Side-chain swaps in a minibinder against an AraC family protein

The target is an AraC family ligand binding domain-containing protein.

Target sequence: MEHRALGWEQIGDCGSMRVVGLRLTAGQRVPEHRNAVPVAMIVTEGLLHYGEGSHEGLASPGELVLINPGERHTYWAEEETAAYLIFAGLPGVRSRPWTLRRR

Starting binder: MSEDEKLQEKLEKYIRENAKELGIKKPVEVFIMFAREDGDRVEIVWLVQDEDGNQFYVTFIYDKKTKKLTMTKKLIRRGR

Every structure and binding outcome here is a computed prediction, and none has been measured.

The binder is first altered by L47F and Q49E on strand 2, where L47 rests against target R18 and L90, and Q49 against target P91. Its predicted grip loosens, so the starting design remains the parent. The mutant cannot be placed reliably on the target, leaving no contacts to explain the loss.

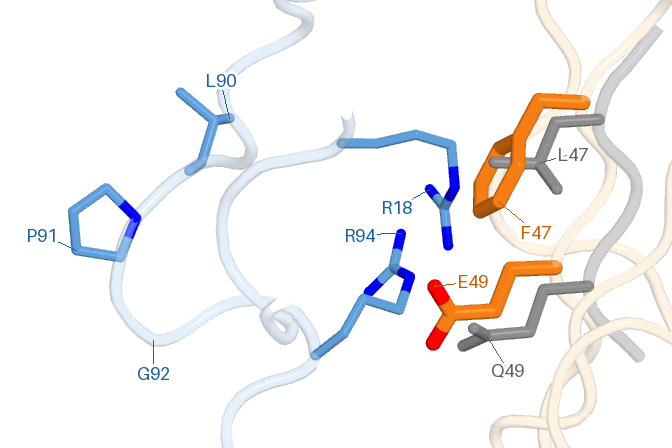
L47F and Q49E near target R18, L90 and P91, with old side chains gray, new ones orange and target residues blue. Throughout, dashed lines are the polar contacts of just the one model drawn; the discussion ignores those that don't recur across predictions.

R36L replaces a strand 1 arginine that touches target L6 and L24 and hydrogen-bonds to Q28 and the L6 backbone. The computed verdict is a large gain, and this mutant becomes the parent. Leucine settles against target W8 and L22, a greasy patch that probably suits a hydrocarbon better than a charged group.

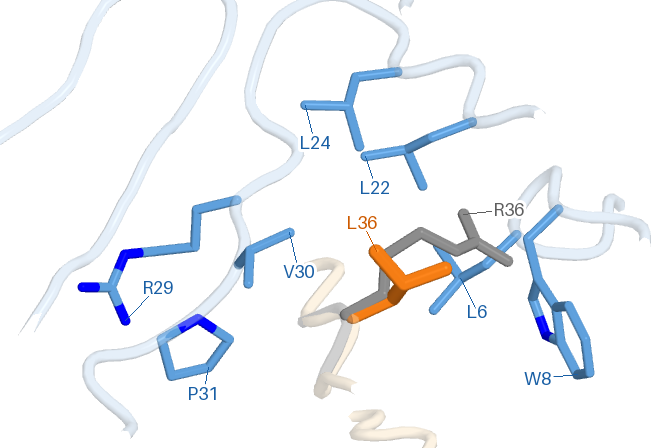
R36L among target L6, W8, L22 and L24.

D4N neutralizes a helix aspartate lying against target P31. With it in place, the modelled target is engaged less well than by the parent. The asparagine shifts to target E32, binder Q8 loses its contacts, and binder E37 loses its salt bridge to target R29. The acid may help position the helix near that arginine.

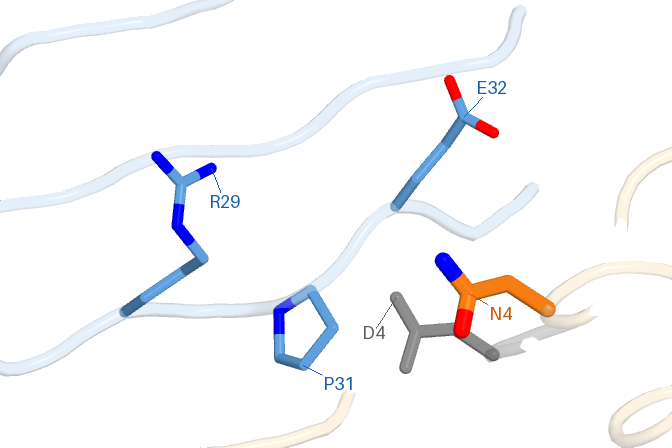
D4N beside target R29, P31 and E32.

E5Q and E43I remove two acids. E5, on the helix, forms salt bridges with target R34 and R72 despite nearby E32, while E43, on strand 2, hydrogen-bonds to target W8. Binding is predicted to be disfavoured, and the parent stays. I43 finds target L6, but Q5 only grazes the target. I suspect the lost salt bridges, though neither swap is tested alone.

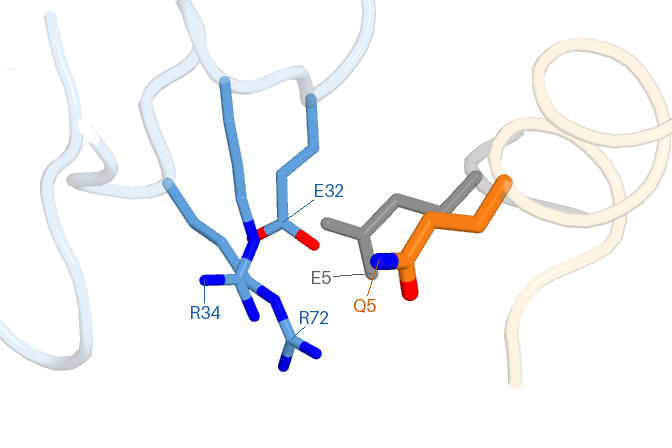
E5Q with target E32, R34 and R72.

F34W and V45Y enlarge two residues that meet target W8, one on strand 1 and one on strand 2. F34 also touches target V20, L85 and F87. In silico, the pair should lower affinity sharply, and it is dropped. No dependable complex emerges, so overcrowding of this hydrophobic patch is only a guess.

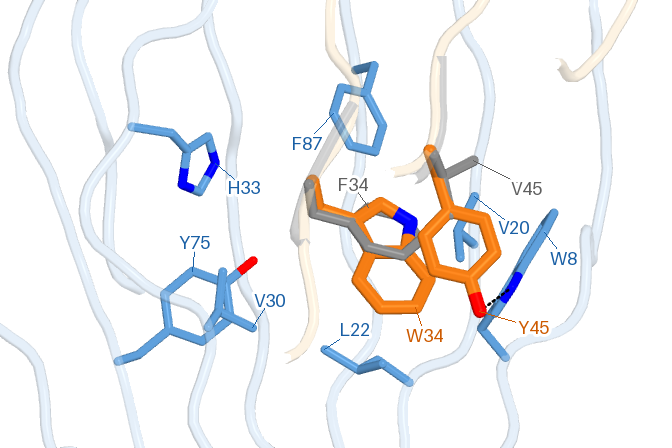
F34W and V45Y around target W8, V20 and F87.

Strand 2 is altered by R41M and Q49K. R41 has no lasting contact, and Q49 now just brushes target P91, G92 and V93. The predicted grip is looser than the parent's. Neither new side chain holds the target, and binder F31 slips off target L90, but the contacts offer little further explanation.

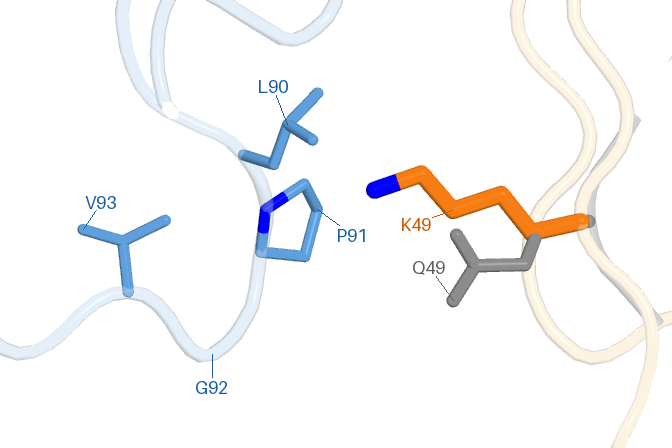
Q49K near target L90, P91, G92 and V93.

A35P changes a strand 1 alanine that touches target P31. The modelled verdict is a gain, and the swap joins R36L in the parent. Proline keeps that contact and adds target V30 and H33. Its ring plausibly fills space that a methyl leaves open, and may also steady the backbone.

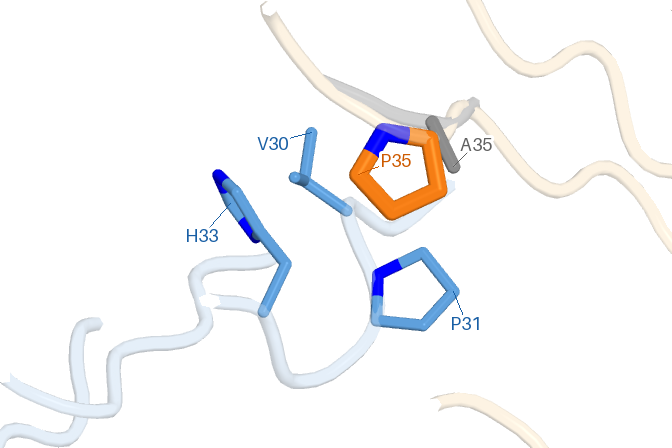
A35P against target V30, P31 and H33.

The next mutant pairs E29N with E43I. E29, on strand 1, leans on target P91, while E43 touches target L6 and hydrogen-bonds to W8. With both swaps in place, predicted engagement is better than the parent's, and both are carried forward. N29 and I43 keep the packing, though the bond to W8 goes. Binder F34 reaches target L22, and target Q28 trades binder D38 for L36 and the E37 backbone. Isoleucine seems a natural neighbour for a leucine, but the credit belongs to the pair.

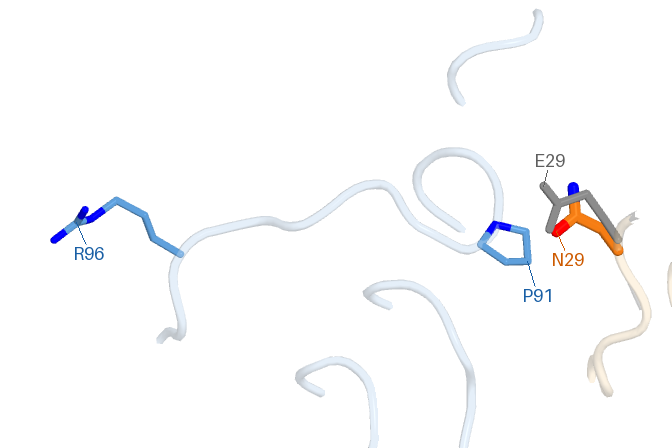
E29N beside target P91 and R96.

M33R replaces a strand 1 methionine lying against target R18 and F87, its backbone bonded to target N35. The interaction is expected to be strongly disfavoured relative to the parent. Arginine retains the backbone bond but loses both packing contacts, and binder I32 loses its own bond to N35. A positive charge beside target R18 is probably unwelcome.

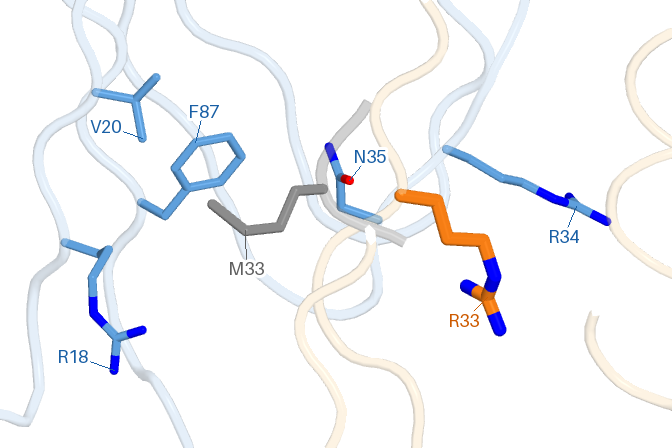
M33R with target R18, N35 and F87.

Y57F and T59K both fall on strand 3. Y57 nestles among target H3, W8, Q10 and R18, hydrogen-bonding to the latter two, while T59 skims target H3, L6 and W8. By computation, affinity should fall far below the parent's. F57 holds only target Q10, and K59 finds no stable partner. The missing hydroxyl and the long, charged lysine could both contribute.

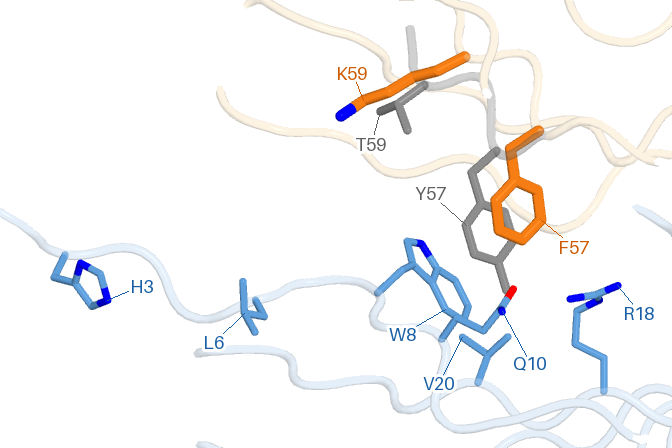
Y57F and T59K near target H3, W8, Q10 and R18.

Strand 1 is altered by F31Q, removing a ring that covers target A36 and P91. The predicted grip stays about as it was, and the parent is retained. Glutamine lies against target A36 and L90, and binder N29 and Q49 also reach L90. This edge apparently accommodates a polar substitute.

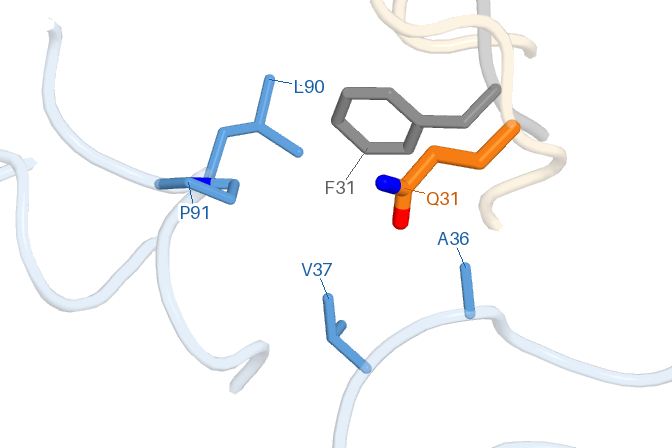
F31Q among target A36, V37, L90 and P91.

M33I comes with E37N. M33 sits against target R18 and F87, while E37, further along strand 1, salt-bridges target R29, touches P31 and makes backbone hydrogen bonds to Q28 and R29. The computed verdict is a loss against the parent. I33 meets target V20 and F87 but gives up R18 and N35. N37 keeps target P31 and the R29 backbone bond, yet that arginine loses its salt bridges to binder positions 4 and 37. Either swap could be responsible.

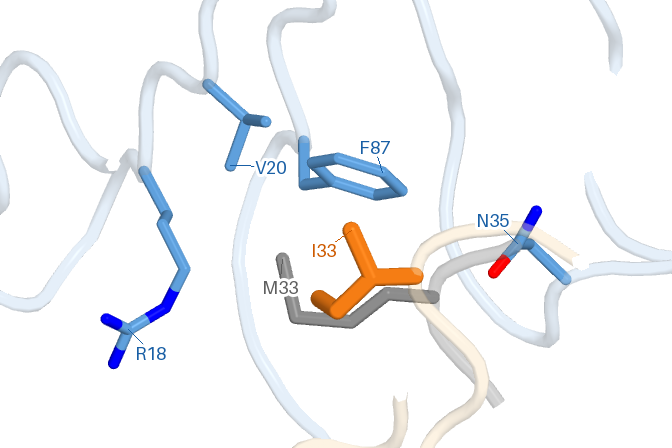
M33I with target R18, V20, N35 and F87.

P35A and Q49E change the proline seated on target V30, P31 and H33 and a glutamine that hardly reaches target L90. With these in place, modelled engagement is far worse than the parent's. Alanine keeps only target P31, and E49 makes only glancing contacts. Losing the ring probably matters, given the earlier single swap, and the acid may add to the cost.

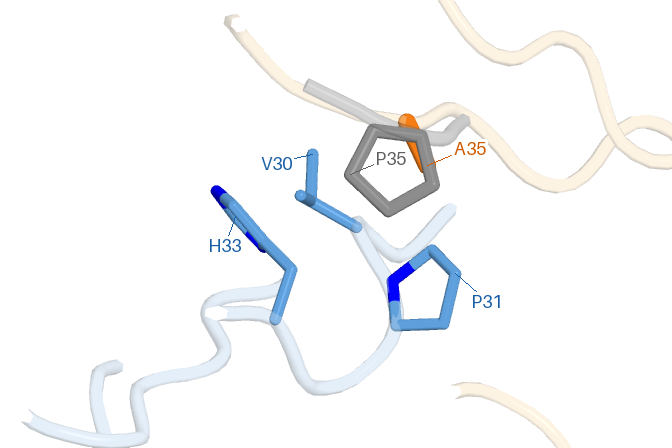
P35A beside target V30, P31 and H33.

N29D and Y57F alter the asparagine on target P91 and the tyrosine bonded to target Q10 and R18. Binding is predicted to be disfavoured, so the parent stands. D29 adds a hydrogen bond to the target G92 backbone. F57 still lies against target W8, Q10 and R18 but loses H3 and its hydrogen bonds, again implicating the hydroxyl without isolating it.

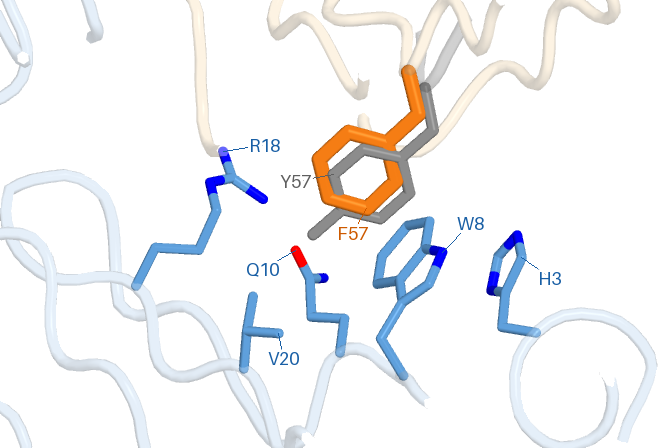
Y57F among target H3, W8, Q10 and R18.

F31L and Y57W exchange the ring over target A36 and P91 and the tyrosine amid target H3, W8, Q10 and R18. In silico, they should lower affinity relative to the parent. L31 touches only target L90, and W57 only target W8 and Q10. Since position 31 tolerates glutamine, I lean toward blaming the tryptophan, which makes none of tyrosine's hydrogen bonds.

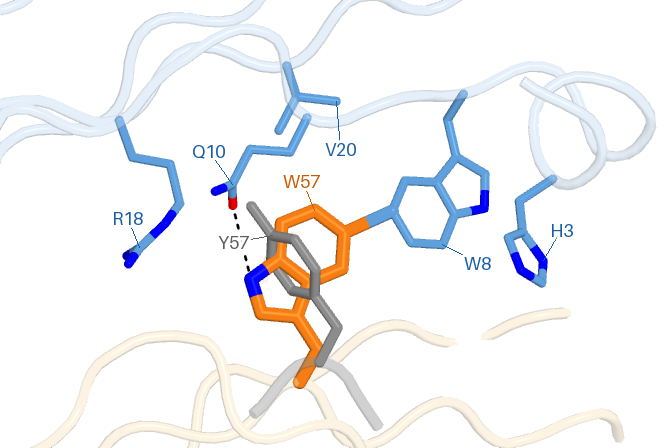
Y57W among target H3, W8, Q10 and R18.

The binder is altered by Q8F and P35A. Q8, on the helix, hydrogen-bonds to the target E32 backbone and touches H33, while P35 covers target V30, P31 and H33. The predicted grip loosens greatly, and the mutant is set aside. F8 keeps target H33 but cannot donate the hydrogen bond, and A35 again reaches only target P31. The losses may compound, since they fall on the same stretch of target.

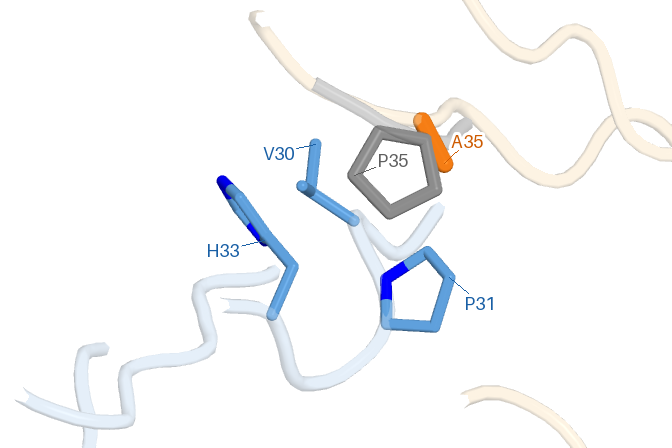
P35A with target V30, P31 and H33.

The best design of the series carries E29N, A35P, R36L and E43I, and is predicted to bind far better than the start.

Its sequence: MSEDEKLQEKLEKYIRENAKELGIKKPVNVFIMFPLEDGDRVIIVWLVQDEDGNQFYVTFIYDKKTKKLTMTKKLIRRGR

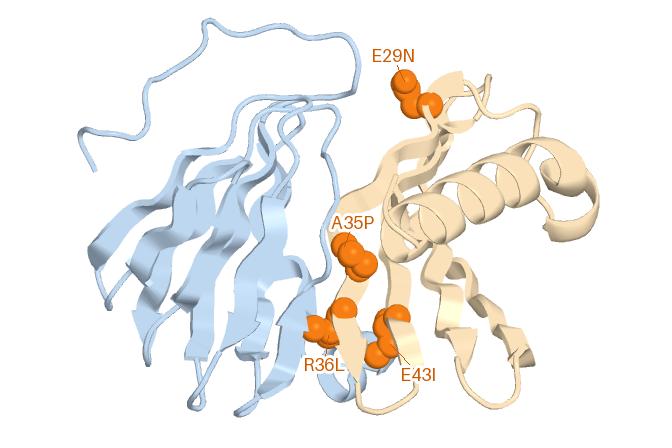
The final complex, with the target pale blue, the binder pale orange and the side chains changed by E29N, A35P, R36L and E43I as orange spheres.

The predictions favour a binder whose first strand offers this target a closely fitted nonpolar surface: methionine at 33 against target R18 and F87, phenylalanine at 34 in the patch around target W8 and V20, proline at 35 against target V30, P31 and H33, and leucine rather than arginine at 36. The proline and leucine each have the support of a single swap. Asparagine at 29 and isoleucine at 43 are favoured together, while position 31 accepts phenylalanine or glutamine.

Around that core, the models prefer specific polar partners, although much of this evidence comes from paired swaps. Binder acids at 4, 5 and 37 answer target R29, R34 and R72, glutamine at 8 bonds to the target backbone, and tyrosine at 57 supplies both a ring and a hydroxyl for target Q10 and R18. The predictions argue against neutralizing those acids, putting arginine at 33, trimming 35 to alanine, enlarging 34 and 45 together, or replacing the tyrosine with another aromatic. No mutant with a charge at 49 is favoured either.